The target was an AsnC family transcriptional regulator from Alphaproteobacteria.

Target sequence: MLKIDETDMRILRAMQADGSKTVTEIAEQVGISQSPCSRRIIQLQEAGIIRGKTVDLDRRRLGFNALVVARVKLNKHDRAGLEAFRRAIRAIPEIQYAVLLLGSFDYHLHIVVRDIDHYHALVQDKLVSLPGVQEMESSVVLDVVKKTTALPI

Starting antibody Fv, with heavy (H:) and light (L:) chains each numbered sequentially: VH: QVQLVESGPEMRKPGESLKISCKTSGYKFTMFRLAWVRQLPGKGLQWMGIINPNKGETRYHPSVQGHVTMSTDSSLTTAYLQWSSLKASDTGIYYCARGYPNFKNFYTLYSWGQGTLVTVSS VL: DIQLTQSPDSLAVSLGERATINCKSSQSLYSSSNRTDLLAWYQHKSGQPPKLLFFWVKYRSSGVSDRFSGSGSGTDFTLTIDNLQAEDVALYYCQHAGSSISNFGQGTKLEIK

The predicted pose of the binder on its target:
Amino acid sequence: MLKIDETDMRILRAMQADGSKTVTEIAEQVGISQSPCSRRIIQLQEAGIIRGKTVDLDRRRLGFNALVVARVKLNKHDRAGLEAFRRAIRAIPEIQYAVLLLGSFDYHLHIVVRDIDHYHALVQDKLVSLPGVQEMESSVVLDVVKKTTALPI
Amino acid sequence: QVQLVESGPEMRKPGESLKISCKTSGYKFTMFRLAWVRQLPGKGLQWMGIINPNKGETRYHPSVQGHVTMSTDSSLTTAYLQWSSLKASDTGIYYCARGYPNFKNFYTLYSWGQGTLVTVSS
Amino acid sequence: DIQLTQSPDSLAVSLGERATINCKSSQSLYSSSNRTDLLAWYQHKSGQPPKLLFFWVKYRSSGVSDRFSGSGSGTDFTLTIDNLQAEDVALYYCQHAGSSISNFGQGTKLEIK
Repeated sequence: MLKIDETDMRILRAMQADGSKTVTEIAEQVGISQSPCSRRIIQLQEAGIIRGKTVDLDRRRLGFNALVVARVKLNKHDRAGLEAFRRAIRAIPEIQYAVLLLGSFDYHLHIVVRDIDHYHALVQDKLVSLPGVQEMESSVVLDVVKKTTALPI
Repeated sequence: QVQLVESGPEMRKPGESLKISCKTSGYKFTMFRLAWVRQLPGKGLQWMGIINPNKGETRYHPSVQGHVTMSTDSSLTTAYLQWSSLKASDTGIYYCARGYPNFKNFYTLYSWGQGTLVTVSS
Repeated sequence: DIQLTQSPDSLAVSLGERATINCKSSQSLYSSSNRTDLLAWYQHKSGQPPKLLFFWVKYRSSGVSDRFSGSGSGTDFTLTIDNLQAEDVALYYCQHAGSSISNFGQGTKLEIK
């Protein structure tokens, strides 16, 4: 079991603040040489603490002008029905985020689309046909006040 | 594609009962709310009410509350508007309309039936 | 419930000109939960069912010409038709598409001058 020391935490804080930093830049910020820094990063990746890197894209410049939050109620709550719903959700690229809420089988979805007409088509053609869907309610996101993947470490 | 086909023209006398229908196709019936909208002679459009086919929940305009009944049959993908006792003032054209996707607290009318002419006269 | 008053009741505009139709509500149509005004516009031609033009004031429905635009907020809303065409002759209605009572305005008749 990998133990995370304070140097590892400083590396993680630096990477989380700016994922584009080189190993050299991280090592300099943390106050260690490049070789030990590189080894620590590799160990954190191998332990699954650093799960990967991605890019943050400007959705509006790419023509994705609407975000919608949807709440879904399922009428079937057995394990097979829930798994079928989960598989279907994973196949829909417009769904960026999907969670099962504690204490119910209601799903909360974050959906990115080009416009509201795109959302209408998505609902009609795909979402209402998802396994076990009993009810769906949607809200258009007007403003993203805060969005971060950073842990408060 | 999405179609709402209403029942044909009706002629009745005051005091008679009537049930008109709106047969839907091309979408999952239980996932969209349906509204009834009427146009009385010489008047504009009047929203009469809305029904959620999944839950059977209804909401009526006060001017028709207690005078009409809205219902659905999900196995037939059909909505109904029913009077137990018609009045001459009920003469008009009755539209069914399907709402836009279920946005919270917003019920625009996206797809419309062709309208049913109801004539009530002695 | 919320009442909607349109002005004018009737409007005659020359081909190619701009038509302006106003809708005023008795109360604000702003929804804090949706953070937008719950106002829709419809076109109703004789012998046809009504057609949705706009929802949430300015969001154009599919198949509606770019010559049409919706604007306004709170209690005052406007439908504008630029470069008026013969096929635009119709009755026009605003609607409060809220959760309680979804009243229409009384309608505005648009004609070619």

All structures and binding effects described here came from computation, not from measurement.

## Variant 1: L:S62R

When L:S62R was introduced into the starting design, predicted binding was weakened. The replacement put a long, positive side chain in place of a small polar one in CDR-L2. Neither design could be placed reliably on the target, so contacts offered no explanation. The starting design remained the incumbent.

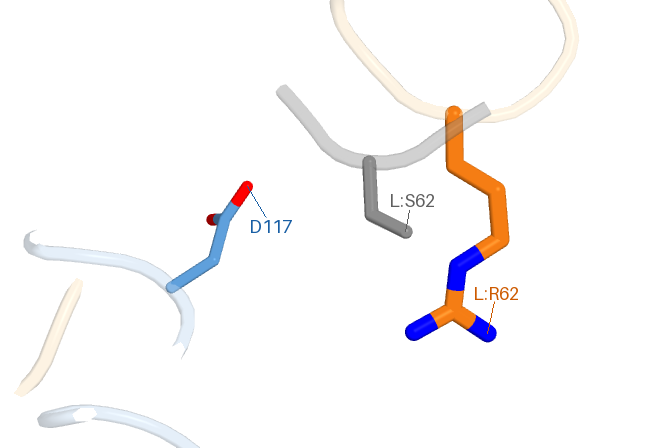
L:S62R near target Asp117, with the old side chain in gray, the new one in orange and target residues in blue. Here and below, any dashes link polar atoms that lie close in one sampled model; only those that persist from model to model count as bonds in the text.

## Variant 2: L:S61D

L:S61D could be regarded as a downgrade to predicted binding. It added a negative charge at the neighboring CDR-L2 position, but the model again settled on no dependable binding mode, leaving the cause unknown. The serine was kept.

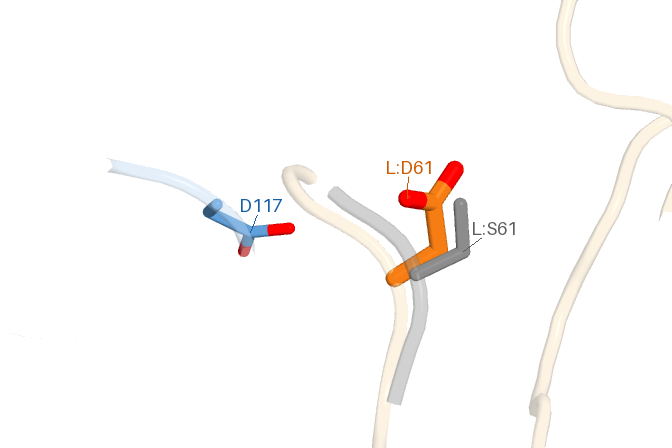
L:S61D beside target Asp117.

## Variant 3: H:Y100F/N102F

Through H:Y100F/N102F the binder was modified in CDR-H3, and its predicted affinity rose sharply. A well-defined complex now emerged. H:Phe100 lay against Tyr119, His120 and Val123 of a target helix. H:Phe102 nestled against target Val123, Val128 and Met136, while its backbone hydrogen-bonded to strand residue Ser138, including a main-chain pairing.

Removing a hydroxyl and exchanging an amide for an aromatic ring plausibly suited this largely nonpolar surface, although neither replacement could be credited alone. The variant became the incumbent.

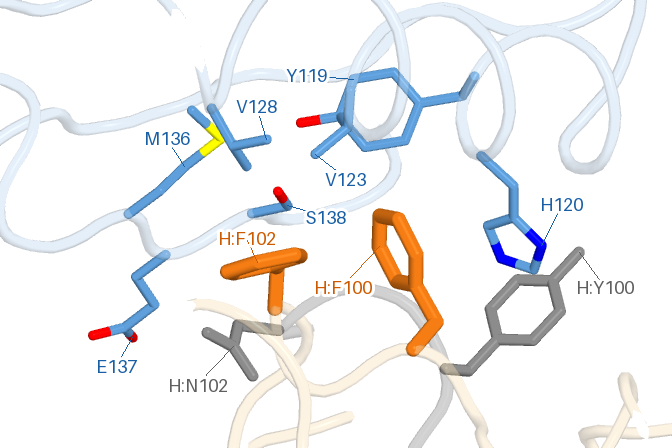
H:Y100F/N102F among target Tyr119, His120, Val123, Val128, Met136 and Ser138.

## Variant 4: H:F103N

The H:F103N substitution greatly reduced predicted affinity. In the incumbent, this CDR-H3 ring bridged the target's helical Tyr119 and its strand residues Ser138 and Val140. With asparagine, the complex was no longer well defined. A small amide probably could not replace that broad hydrophobic surface, and H:Phe103 stayed.

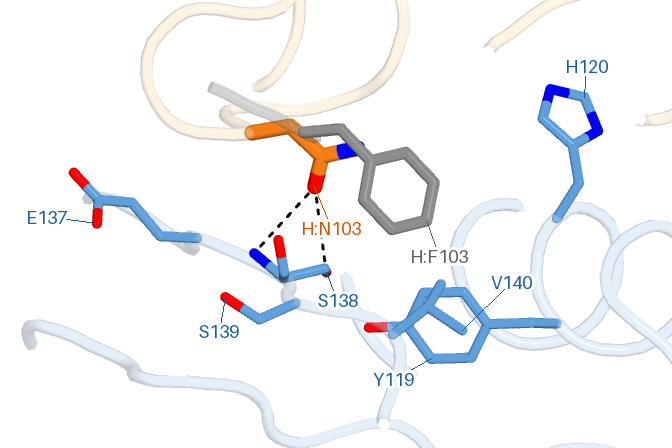
H:F103N with target Tyr119, Ser138 and Val140.

## Variant 5: H:Y27Q/K104F

As for H:Y27Q/K104F, the binder was predicted to bind far worse. H:Tyr27 in CDR-H1 had rested against target Gln124, whereas H:Lys104 in CDR-H3 only grazed target Glu137 and Ser138. The variant had no reliable placement. Losing the ring, or losing a positive charge near the glutamate, might have been responsible. Neither replacement was retained.

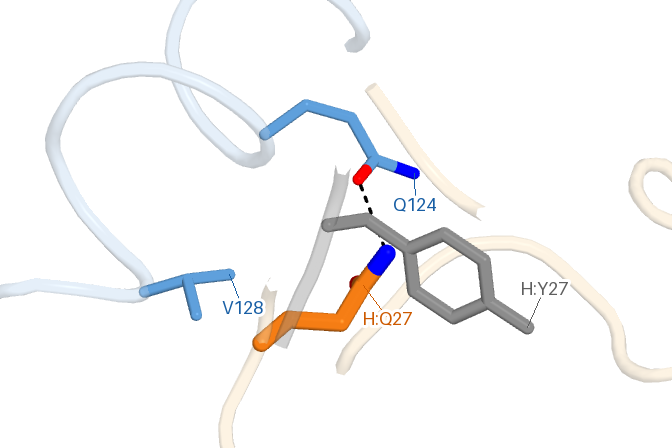
H:Y27Q near target Gln124 and Val128.

## Variant 6: H:G26R/F106D

It seemed that H:G26R/F106D, placed in the incumbent, was favorable to predicted binding. Position 26 in CDR-H1 only brushed target Gln124 as either glycine or arginine, and position 106 in CDR-H3 made no lasting contact before or after. Elsewhere, framework residue L:Phe55 came to lie against target His120.

The replaced residues' own contacts did not explain the gain, which may have reflected an indirect adjustment of the loops. Both replacements passed into the new incumbent.

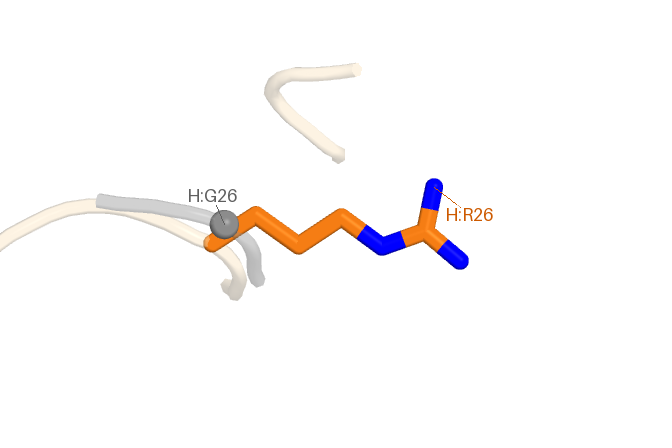
H:G26R, with no target residue close enough to be drawn.

## Variant 7: H:F102D with L:Y59R

When H:F102D and L:Y59R were introduced together, predicted binding was severely weakened. H:Phe102 had covered target Val123, Val128 and Met136, and L:Tyr59 in CDR-L2 had leaned on target Ile116. The variant could not be positioned with any certainty. Each replacement put a charge where a ring had met hydrophobic side chains, so either could have been costly, and both were discarded.

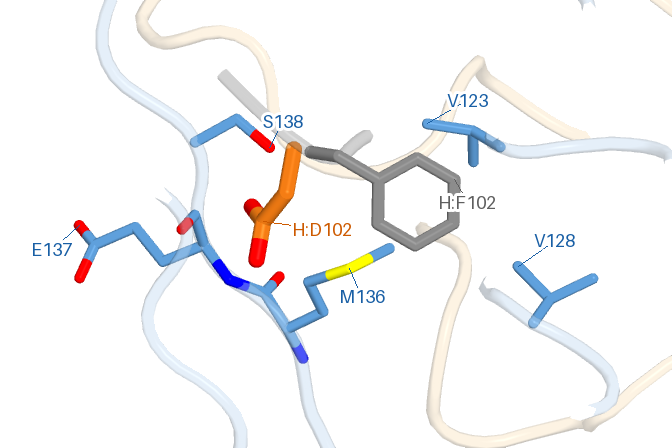
H:F102D facing target Val123, Val128 and Met136.

## Variant 8: H:F100S/F102H

H:F100S/F102H amounted to a major downgrade in predicted binding. Both phenylalanines had contacted target Val123 and its surroundings, and without them no convincing complex formed in the model. Serine removed most of one side chain and histidine made the other more polar, probably eroding a shared hydrophobic core. The incumbent stood.

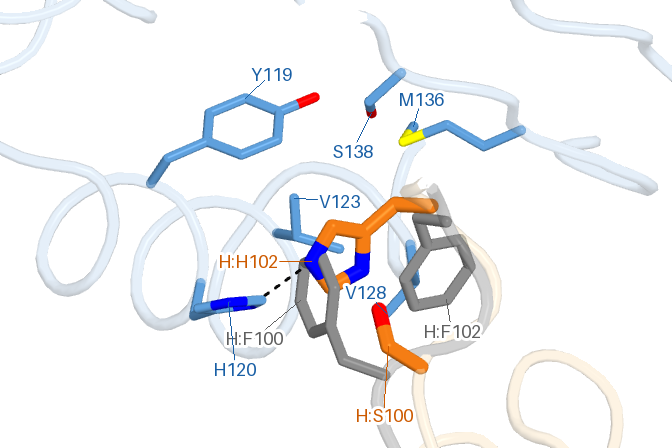
H:F100S/F102H amid target Tyr119, His120, Val123, Val128 and Met136.

## Variant 9: H:Y27N with L:S62H

With H:Y27N and L:S62H in place, predicted affinity fell. H:Asn27 did not maintain the tyrosine's contact with target Gln124, and the hydrogen bond from H:Arg98 to that glutamine also disappeared. L:His62 preserved the serine's backbone hydrogen bond to target Asp117 and added packing there. The losses around Gln124 were thus the likelier cause, and the pair was set aside.

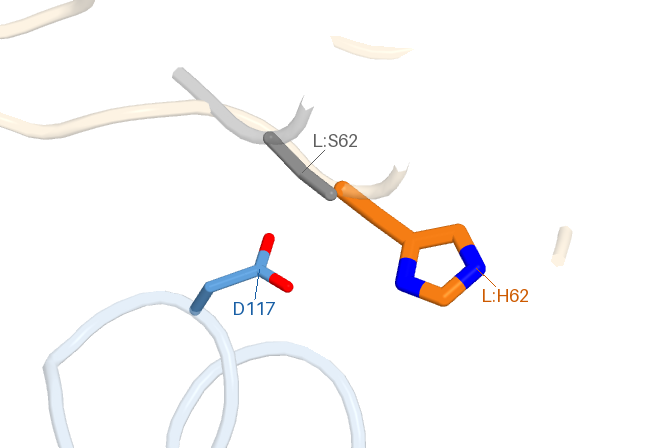
L:S62H next to target Asp117.

## Variant 10: H:F32Y

The H:F32Y substitution enhanced predicted affinity. This CDR-H1 ring sat against target Gln124 both before and after, and no new hydrogen bond appeared. A hydroxyl may have been comfortable beside the polar glutamine, but the contacts themselves did not account for the improvement. The variant became the incumbent.

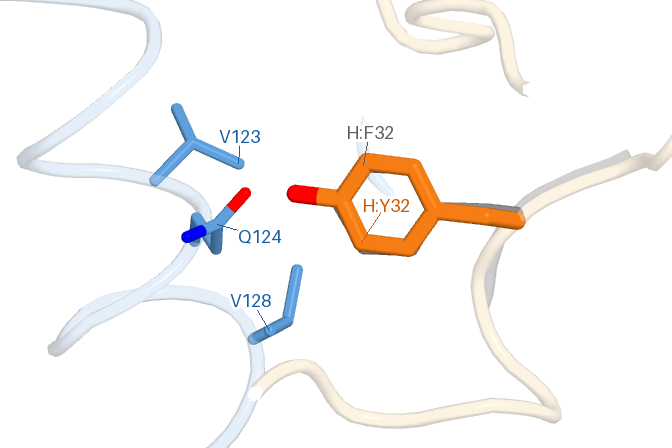
H:F32Y with target Val123, Gln124 and Val128.

## Variant 11: H:F102E with L:R35L

As for H:F102E combined with L:R35L, the modelled binder ended up binding much worse. H:Glu102 kept the backbone bonds to target Ser138 and its contact with Val123, but left Val128 and Met136 for Tyr119, Ser138 and a hydrogen bond to His120. H:Phe100 meanwhile lost target Tyr119 and Val123. In CDR-L1, L:Leu35 touched target Leu142 just as arginine had.

The carboxylate appeared to have found a polar partner at the expense of the hydrophobic core. Neither replacement was kept.

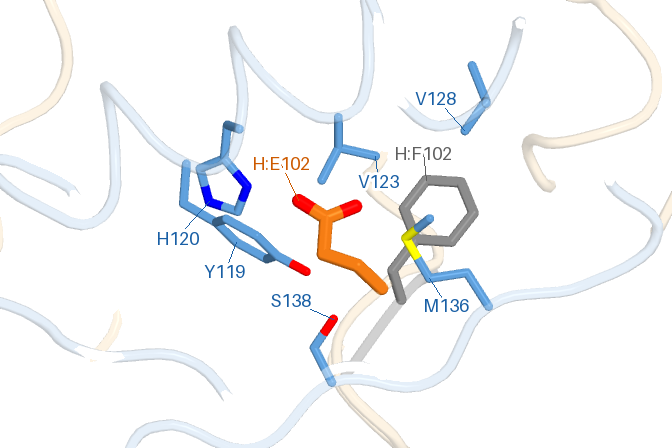
H:F102E among target Tyr119, His120, Val123, Val128, Met136 and Ser138.

## Variant 12: H:F102H

On its own, H:F102H appeared strongly unfavorable to predicted binding. Histidine still met target Val123 and Met136, paired with the Ser138 main chain, and gained a hydrogen bond to the Met136 backbone. However, it lost Val128 and the additional backbone bond to Ser138. The new polar interaction apparently could not compensate for a smaller, less hydrophobic ring, so phenylalanine stayed.

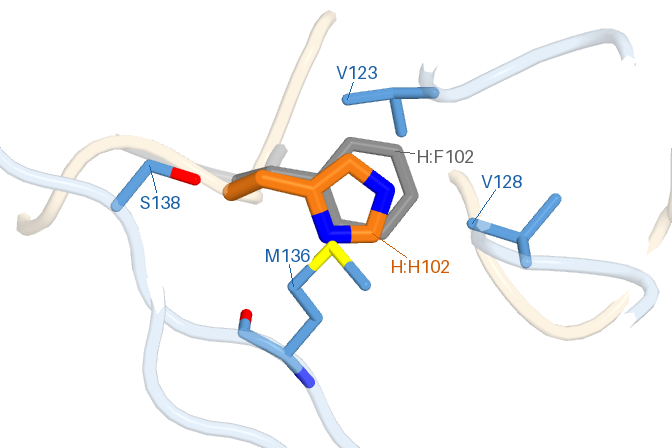
H:F102H with target Val123, Val128, Met136 and Ser138.

## Variant 13: H:R98N with L:S61N

When H:R98N and L:S61N entered the incumbent, predicted binding was greatly weakened. At the base of CDR-H3, H:Asn98 lost the hydrogen bond that the longer arginine had made to target Gln124. H:Tyr27 also left Gln124, and H:Lys28 released target Val128, while H:Met31 picked up target Val133. Light-chain position 61 merely traded a glancing contact with target Asp117 for one with His120.

The pattern suggested that H:Arg98 helped hold CDR-H1 against the helix, though its effect was not isolated. The incumbent was unchanged.

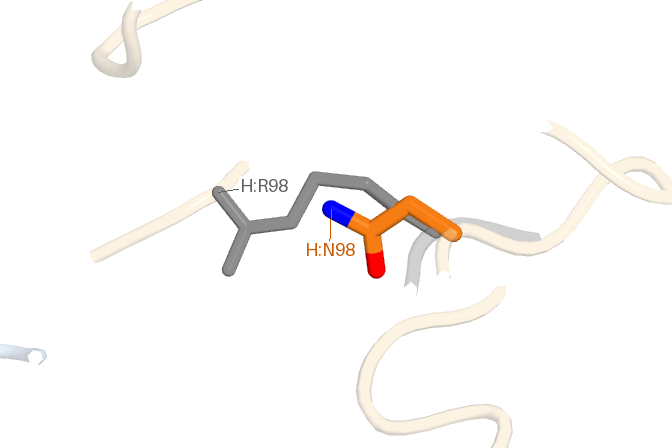
H:R98N, with the old binder laid onto the new pose and no target residue close enough to be drawn.

## Variant 14: H:F102Y with L:S61A

H:F102Y together with L:S61A represented a large downgrade in predicted binding. H:Tyr102 reproduced the phenylalanine's contacts, and L:Ala61 gave up only a faint touch on target Asp117. Other residues shifted, however. H:Lys28 moved its hydrogen bond from the backbone of target Val128 to that of Val133, H:Met31 reached target Glu135, H:Tyr32 left target Gln124, and L:Ser62 lost its bond to Asp117.

Accommodating a hydroxyl in the nonpolar site may have displaced the binder, but the alanine could also have contributed. Both were dropped.

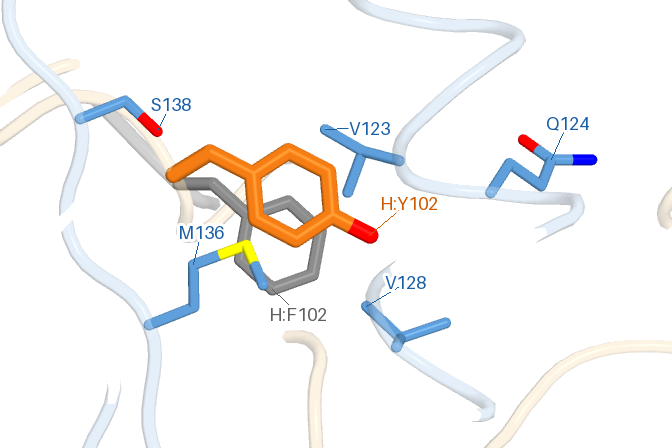
H:F102Y near target Val123, Val128, Met136 and Ser138.

## Variant 15: H:Y27R/Y32F

Through H:Y27R/Y32F the binder was altered in CDR-H1, and its predicted affinity fell steeply. H:Arg27 made no persistent contact where tyrosine had met target Gln124. H:Phe32 retained Gln124 and added target Val128, yet it reversed the favorable replacement of variant 10. Both changes probably contributed, and the tyrosines were retained.

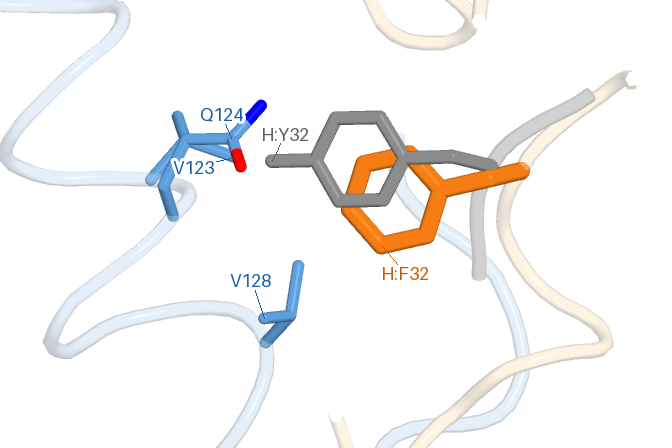
H:Y32F beside target Val123, Gln124 and Val128.

## Variant 16: H:F103L with L:R60K

The paired substitutions H:F103L and L:R60K markedly reduced predicted affinity. Leucine only skimmed target Ser138 and Ser139, where phenylalanine had pressed against Tyr119, Ser138 and Val140. H:Phe102 also lost a backbone bond to Ser138, and L:Arg35 parted from target Leu142. In CDR-L2, L:Lys60 was as marginal to target Asp117 as arginine had been.

Taken with variant 4, this suggested that position 103 needed a large, flat ring as well as hydrophobicity. The incumbent was kept.

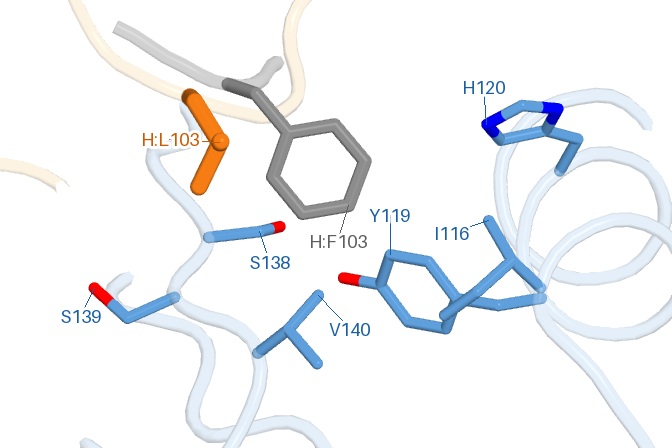
H:F103L with target Tyr119, Ser138, Ser139 and Val140.

## The resulting design

The best design was variant 10, carrying H:G26R/F32Y/Y100F/N102F/F106D. It was predicted to bind far better than the starting design, with a confidently modelled interface.

Its sequence was: VH: QVQLVESGPEMRKPGESLKISCKTSRYKFTMYRLAWVRQLPGKGLQWMGIINPNKGETRYHPSVQGHVTMSTDSSLTTAYLQWSSLKASDTGIYYCARGFPFFKNDYTLYSWGQGTLVTVSS VL: DIQLTQSPDSLAVSLGERATINCKSSQSLYSSSNRTDLLAWYQHKSGQPPKLLFFWVKYRSSGVSDRFSGSGSGTDFTLTIDNLQAEDVALYYCQHAGSSISNFGQGTKLEIK

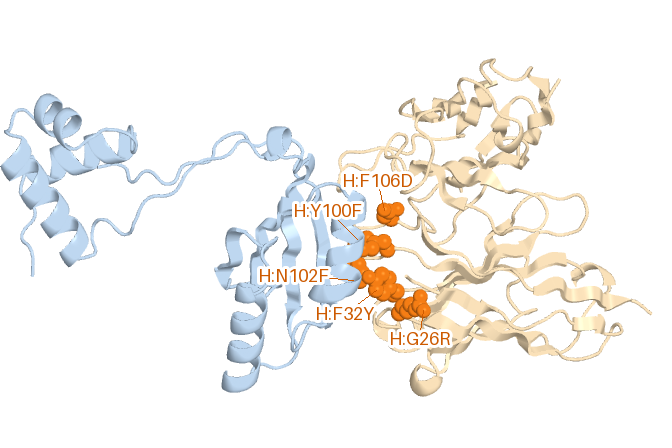
The final complex, with the target in pale blue, the binder in pale orange and side chains differing from the start as orange spheres.

The predictions favored an aromatic CDR-H3 core spanning the target's helix and strand. H:Phe100 covered Tyr119, His120 and Val123; H:Phe102 covered Val123, Val128 and Met136 while its backbone paired with Ser138; and H:Phe103 covered Tyr119, Ser138 and Val140.

Around target Gln124, they favored tyrosines at H:27 and H:32 and a long hydrogen-bond donor, H:Arg98, with H:Lys28 and H:Met31 engaging target Val128. The remaining support came from H:Tyr110 on target His120, L:Phe55, L:Trp56 and L:Tyr59 around Ile116, the L:Ser62 backbone at Asp117, and L:Arg35 on Leu142. H:Arg26 and H:Asp106 were favored as a pair despite having little direct contact.

The computed results argued against charged or polar side chains at H:102, smaller ones at H:100 or H:103, and removal of H:Tyr27 or H:Arg98, although several of these were tested only in combination. In these models, a new hydrogen bond did not make up for lost hydrophobic packing in the core.